Interviewer: The target is a DUF5348 domain-containing protein from Bacillales, possibly just one domain of it: MREGIMAFDEVEQVWRIKIGRESFETFTGMNLEIGILNRYYAACFETDYGDWFITLEDDVDFSLRLVEEYRVRISENELIPAFDLPF

The starting design is a 68-residue minibinder: NSPLEKKIISRIKFATIIQTDLADIREEAEKSPSGGVLSPETKRQIDRIYYFLDDIFEKIDKMAKALQ

Computed backbone of the complex, before any changes:
């Protein structure tokens, strides 16, 4: 598991995960752990009609706030490098 | 319990865990050599948790109203 920060990229209009200087994609159905205080909780990243949320165990879900950053842990097999378009 | 009541109970249990962990963080800070002074990072984390709890309680309230 690698630790990173999940934040909204306003330019690309997507959530990205930063680990050091590396940037990674998010996708619907992505499994991750979200850090809340001193605990990490197993979660799934989801979207619905322009809203983004995470779903925890027992079908508990939370809406992601665009202005917030979230501590996350991601398994290596879920990580997909993000590439910004050249302009 | 109905499926909607189960969803409410699950959210209350989760919120209780978060509130208990928050209380533990504050208690540990009060017992530390720093005399209870919270770091700026810890204060920001606590503020973000209140937003999280507000979202949970808003959803609980909506579900409770749907039971009426």
């Amino acid at each position: 598991m690698r630790e990173g920060i999940m934040a909204f990229d306003e330019v690309e209009q997507v959530w990205r995960i930063k680990i050091g200087r590396e940037s990674f994609e998010t996708f619907t159905g992505m499994n991750l752990e979200i850090g809340i205080l001193n605990r990490y909780y197993a979660a799934c990243f989801e979207t619905d009609y322009g809203d983004w949320f995470i779903t925890l165990e027992d079908d508990v879900d939370f809406s992601l706030r665009l202005v917030e950053e979230y501590r996350v842990r991601i398994s290596e097999n879920e990580l997909i490098p993000a590439f910004d378009l050249p302009f | 319990n109905s499926p909607l009541e189960k969803k409410i109970i699950s959210r209350i249990k989760f919120a209780t865990i978060i509130q208990t962990d928050l209380a533990d963080i504050r208690e540990e800070a009060e017992k530390s050599p720093s005399g209870g002074v919270l770091s700026p990072e810890t204060k920001r984390q606590i503020d973000r948790i209140y937003y999280f709890l507000d979202d949970i309680f808003e959803k609980i309230d909506k579900m409770a109203k749907a039971l009426q």

What is the site like?

Designer: It is mostly strands, with hydrophobic residues such as Ile36, Val60 and Phe62 among charged ones such as Arg39 and Asp61. Two binder helices lie against it. All structures and binding effects here are computed, not measured.

Interviewer: What does D55P do in helix 2?

Designer: It is predicted to be damaging. Binder Asp55 hydrogen-bonds to the backbone of target Ser63, and with proline the binder cannot be placed reliably. Proline cannot make that bond and probably strains the helix too.

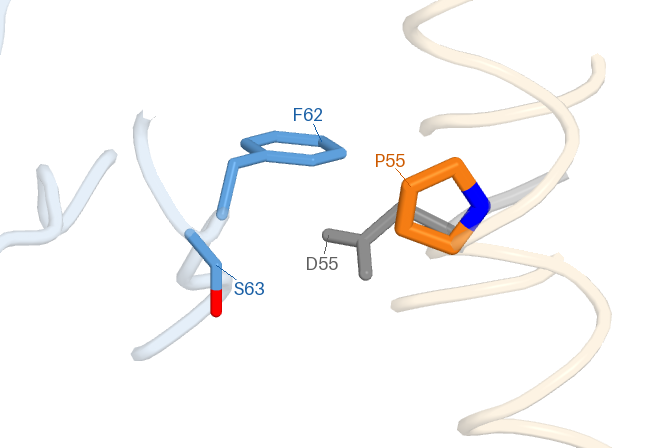
D55P laid onto the earlier pose near target Phe62 and Ser63, with the old side chain gray, the new one orange and target residues blue. Dashes in these pictures mark polar contacts in a single prediction; some don't hold up in repeat predictions, and the text doesn't count them.

Interviewer: And I12Q, in helix 1?

Designer: It is expected to help, and this becomes the working design. Neither isoleucine nor glutamine holds a consistent target contact here, so the contacts don't explain the gain.

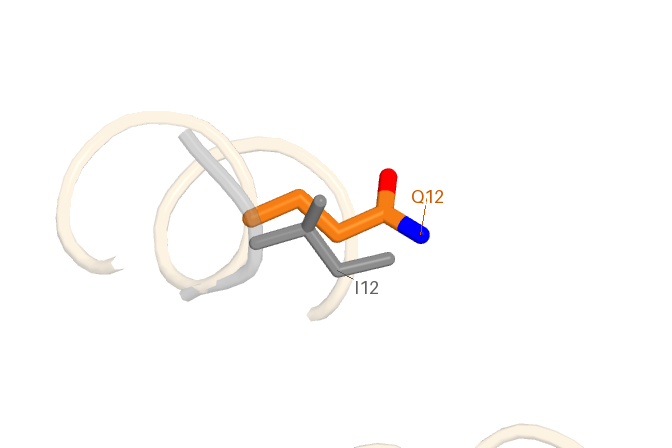
I12Q, with no target residue near enough to draw.

Interviewer: What about Y51W, in helix 2?

Designer: The change is predicted to be tolerated, without benefit, so Tyr51 stays. Either ring rests against target Arg65, and the larger one finds no new partner.

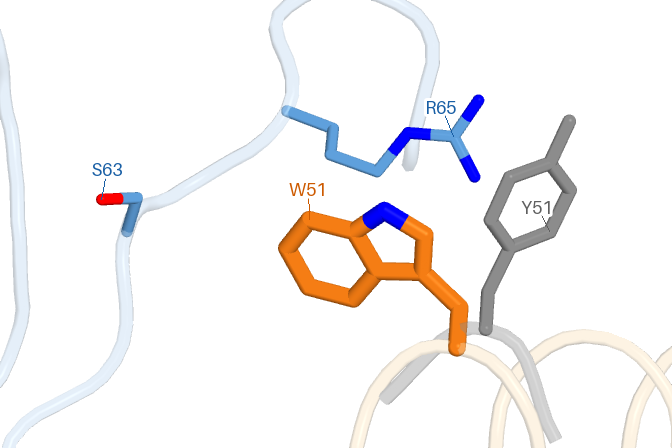
Y51W beside target Ser63 and Arg65.

Interviewer: How does D21Q fare in helix 1?

Designer: The modelled interface deteriorates. Binder Asp21 lies against target Leu37 and Arg39, forming a salt bridge with the arginine. The glutamine design has no dependable pose, plausibly because a neutral amide cannot replace that charge pairing.

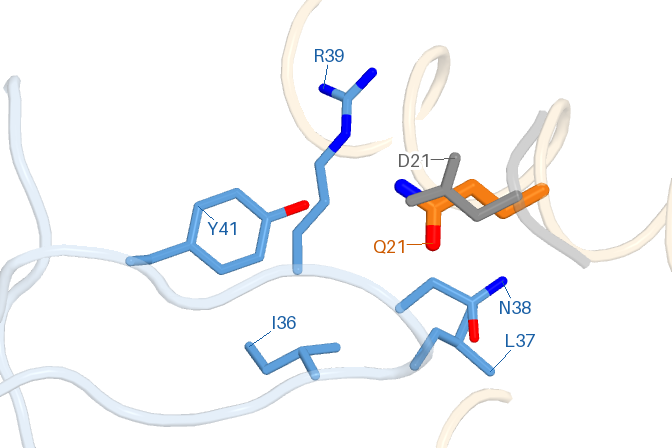
D21Q with target Leu37, Arg39 and their neighbours.

Interviewer: And I18F, a turn earlier?

Designer: That is expected to hurt. Binder Ile18 makes a hydrophobic contact with target Ile36, and phenylalanine leaves the binder's placement uncertain. The ring may be too bulky for the space.

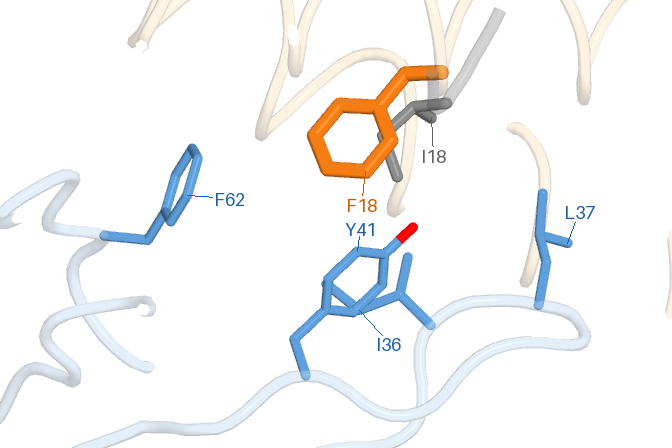
I18F among target Ile36, Leu37, Tyr41 and Phe62.

Interviewer: What happens with R11K, also in helix 1?

Designer: The modelled interface deteriorates sharply. Binder Arg11 hydrogen-bonds to the target's Asp59 backbone, leans on Val60 and forms a salt bridge with Asp61. Lysine keeps the charge, yet no convincing pose emerges. Arginine's broad, flat end may matter here.

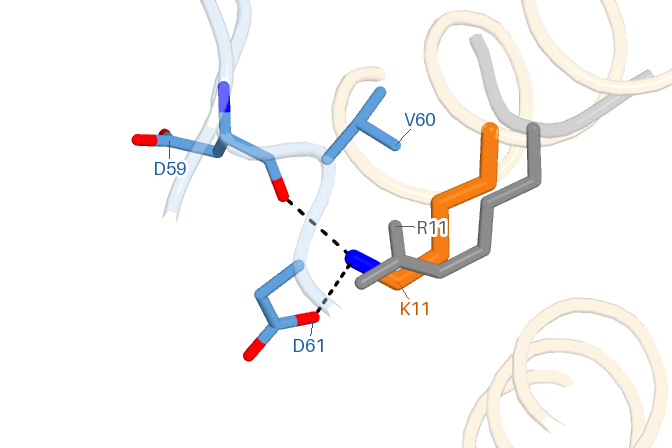
R11K beside target Asp59, Val60 and Asp61.

Interviewer: Back at position 21, what about D21L?

Designer: It is predicted to be severely damaging, with no trustworthy pose. Leucine might suit target Leu37, but it cannot reproduce the aspartate's salt bridge to Arg39. Together with the glutamine result, this suggests that the negative charge matters.

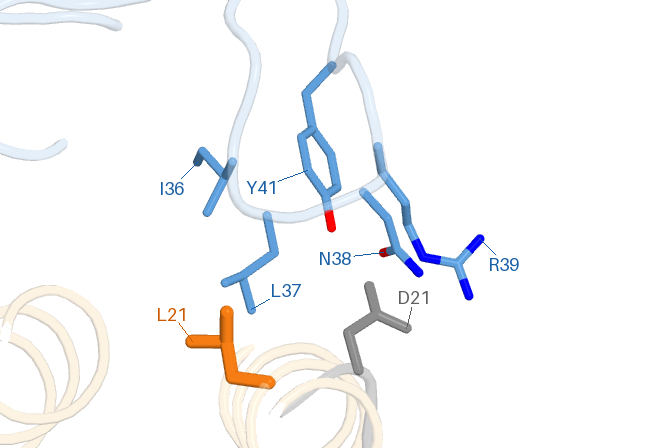
D21L laid onto the earlier pose, near target Leu37, Arg39 and their neighbours.

Interviewer: What does R48Q do in helix 2?

Designer: The modelled interface improves, and the change joins I12Q in the working design. Binder Arg48 forms a salt bridge with target Glu68. Gln48 instead hydrogen-bonds to Glu68 and the Glu69 backbone, and rests against Tyr70. Binder Phe14 and Ile49 also reach target Ile36, and binder Phe52 reaches Tyr70, while binder Gln45 loses Leu37. The shorter side chain may let the helices settle more snugly.

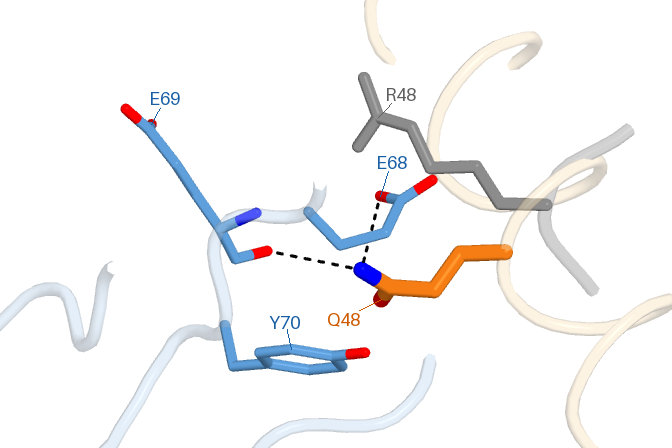
R48Q with target Glu68, Glu69 and Tyr70.

Interviewer: And its neighbour, I49Q?

Designer: This one is expected to hurt. Both side chains contact target Ile36 and Leu37, so the partners are unchanged. The likely cost is holding a polar amide against a hydrophobic surface.

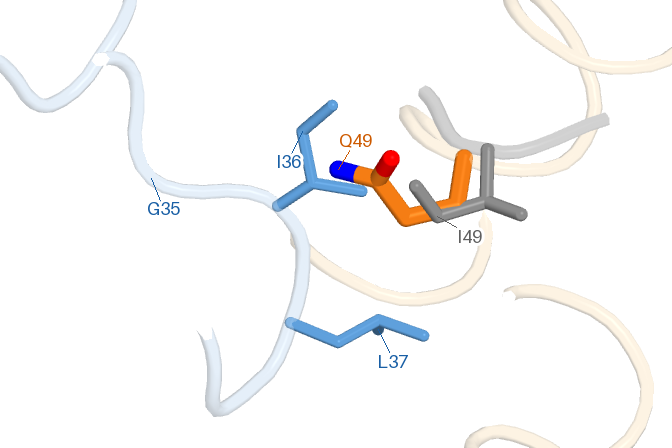
I49Q near target Gly35, Ile36 and Leu37.

Interviewer: How about L22D, in helix 1?

Designer: The prediction is essentially unchanged, and Leu22 stays. Either residue only grazes target Leu37, which may be why such different chemistry is tolerated.

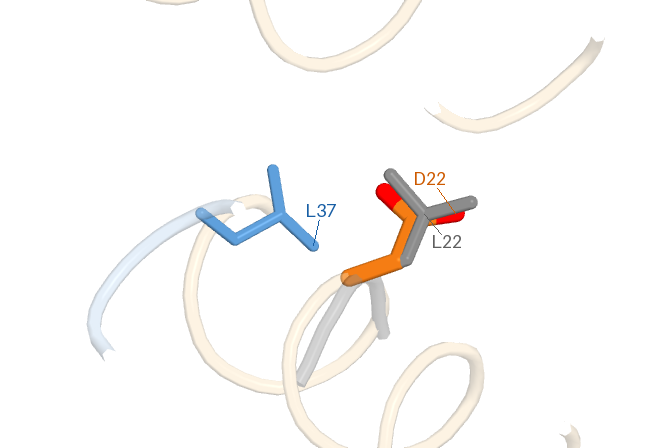
L22D beside target Leu37.

Interviewer: What does R11K do now that Gln48 is present?

Designer: It is again predicted to be damaging, though less severely. Binder Lys11 keeps the bond to the target's Asp59 backbone and the salt bridge with Asp61, but loses Val60. Binder Ile17 also loses target Arg39. The polar links alone appear insufficient.

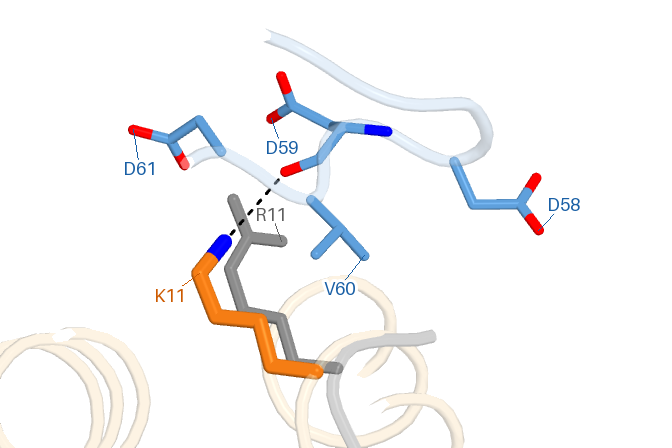
R11K with target Asp58, Asp59, Val60 and Asp61.

Interviewer: And Y51D?

Designer: The modelled interface deteriorates. Binder Asp51 keeps the tyrosine's contact with target Arg65 and adds a salt bridge, but sits close to the negative Glu68. Repulsion, loss of the ring, or both may outweigh the new pairing.

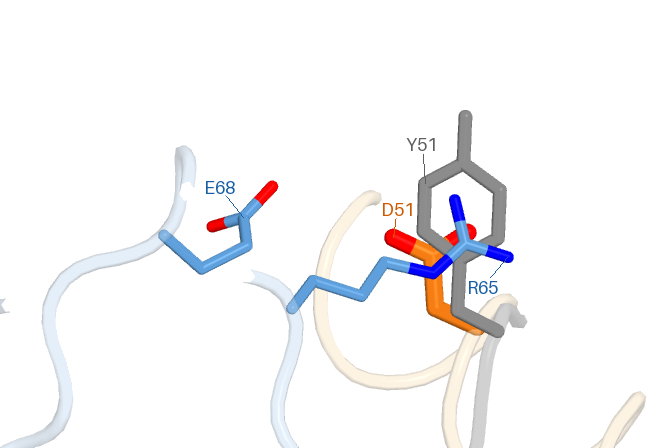
Y51D with target Arg65 and Glu68.

Interviewer: What about K7R, early in helix 1?

Designer: It is predicted to be neutral and is not kept. Binder Lys7 forms a salt bridge with target Asp59, whereas arginine finds no lasting partner. Elsewhere, binder Gln48 adds packing against target Glu68. The Lys7 bridge looks dispensable.

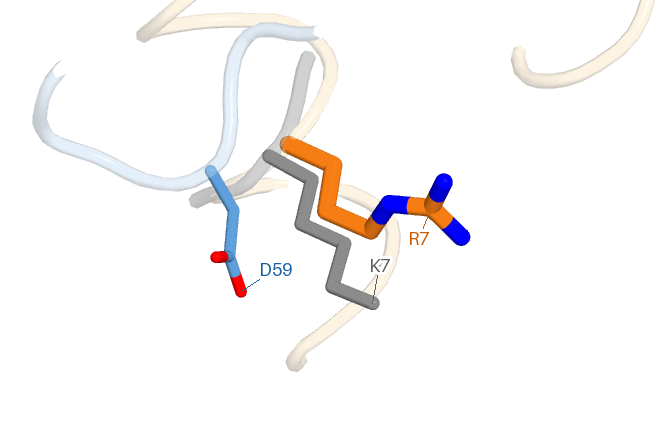
K7R near target Asp59.

Interviewer: How does K59H fare in helix 2?

Designer: Histidine is expected to hurt. Binder Lys59 holds target Asp61 through a backbone hydrogen bond and a salt bridge, while the shorter, mostly neutral histidine scarcely reaches it. New contacts from binder Ser10 to target Asp59 and binder Ile56 to target Phe62 apparently don't compensate.

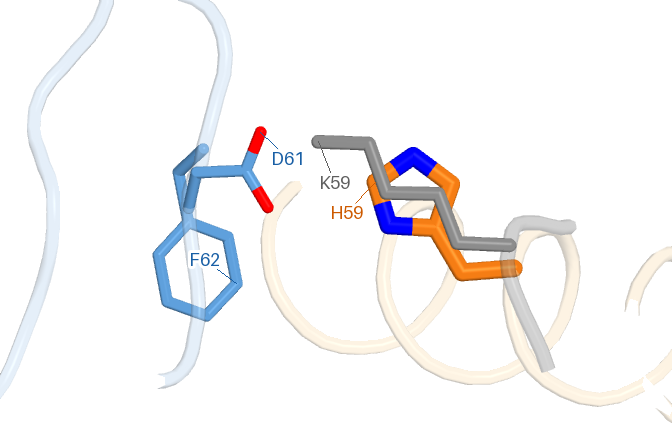
K59H beside target Asp61 and Phe62.

Interviewer: What happens with R11F?

Designer: It is predicted to be tolerated, with no gain, so Arg11 stays. Phenylalanine gives up the hydrogen bond and salt bridge but lies against target Val60 and Asp61. Binder Ile17 loses target Arg39, as it does with lysine. Since arginine and phenylalanine both reach Val60 and lysine doesn't, covering that surface may matter more than charge.

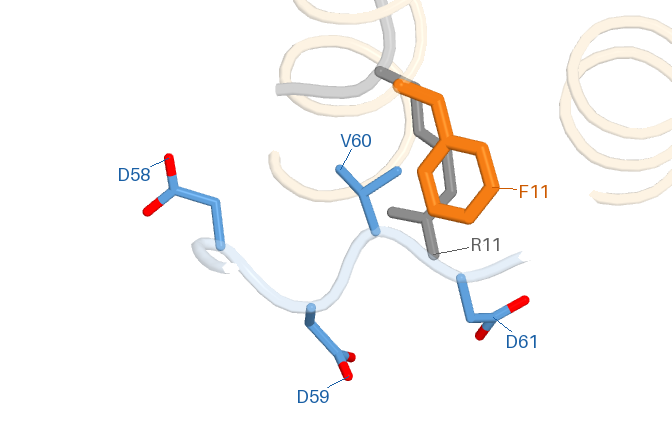
R11F with target Asp58, Asp59, Val60 and Asp61.

Interviewer: And F52I, in helix 2?

Designer: The modelled interface improves greatly, giving a new working design. Binder Phe52 contacts target Ile36, Phe62 and Tyr70, and isoleucine keeps only Phe62. However, binder Arg44 gains a hydrogen bond to the target's Glu69 backbone, and binder Gln48 adds packing against Glu68. Removing the ring may seat helix 2 better against that loop.

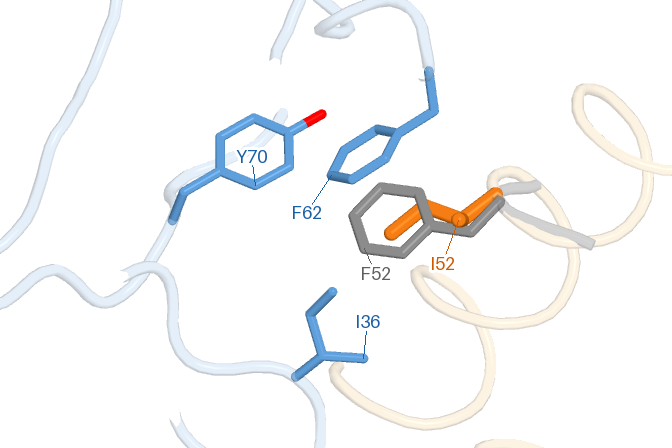
F52I among target Ile36, Phe62 and Tyr70.

Interviewer: What does I49A do?

Designer: It is predicted to be advantageous and is kept. Alanine retains target Leu37 but gives up Ile36. On the other helix, binder Ile17 gains target Tyr41, and binder Asp21 shifts its packing from Arg39 to Leu37 while keeping its salt bridge. Binder Arg44 comes near target Arg71, a possible repulsion. Given the glutamine result, this position seems to prefer a nonpolar residue, with a small one perhaps letting the helices adjust.

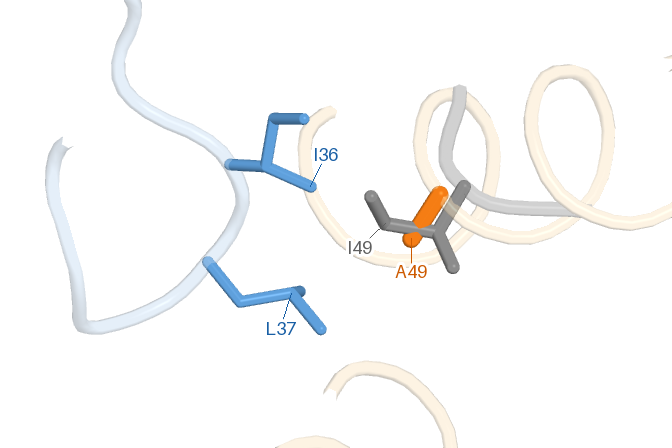
I49A beside target Ile36 and Leu37.

Interviewer: Which design comes out best overall?

Designer: The one carrying I12Q+R48Q+I49A+F52I. Its interface is confidently modelled, and it is predicted to be far better than the start: NSPLEKKIISRQKFATIIQTDLADIREEAEKSPSGGVLSPETKRQIDQAYYILDDIFEKIDKMAKALQ

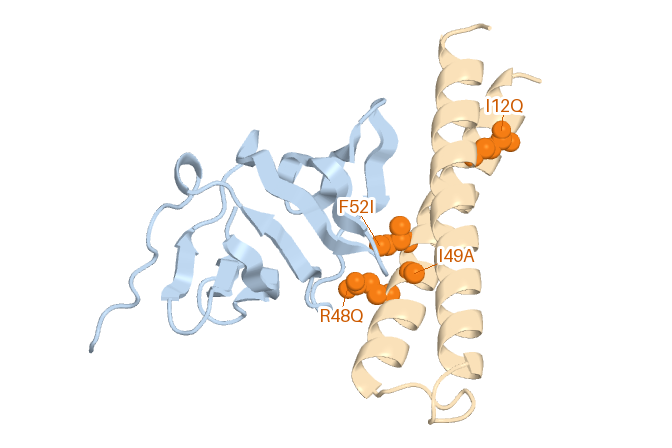
The final complex, with the target pale blue, the binder pale orange and side chains that differ from the start as orange spheres.

Interviewer: What does this target want from a binder?

Designer: The predictions favor a hydrophobic centre without excess bulk. On helix 1, binder Phe14 covers target Ile36, Tyr41, Leu56 and Val60, while binder Ile18 meets Ile36. On helix 2, a small Ala49 suits target Leu37, and Ile52 lies against target Phe62 and, in the final model, Ile36.

Around that centre, they favor specific polar partners: binder Asp21 for target Arg39, Gln48 for target Glu68 and the Glu69 backbone, Asp55 for the target's Ser63 backbone, and Lys59 for target Asp61. Binder position 11 does best with a broad side chain over Val60, either arginine or phenylalanine, and position 51 with an aromatic ring against Arg65. Glutamine is preferred to isoleucine at 12, for reasons the contacts don't show.

On the binder, the predictions argue against proline at 55, phenylalanine at 18, lysine at 11, glutamine at 49, aspartate at 51, histidine at 59 and removing the negative charge at 21.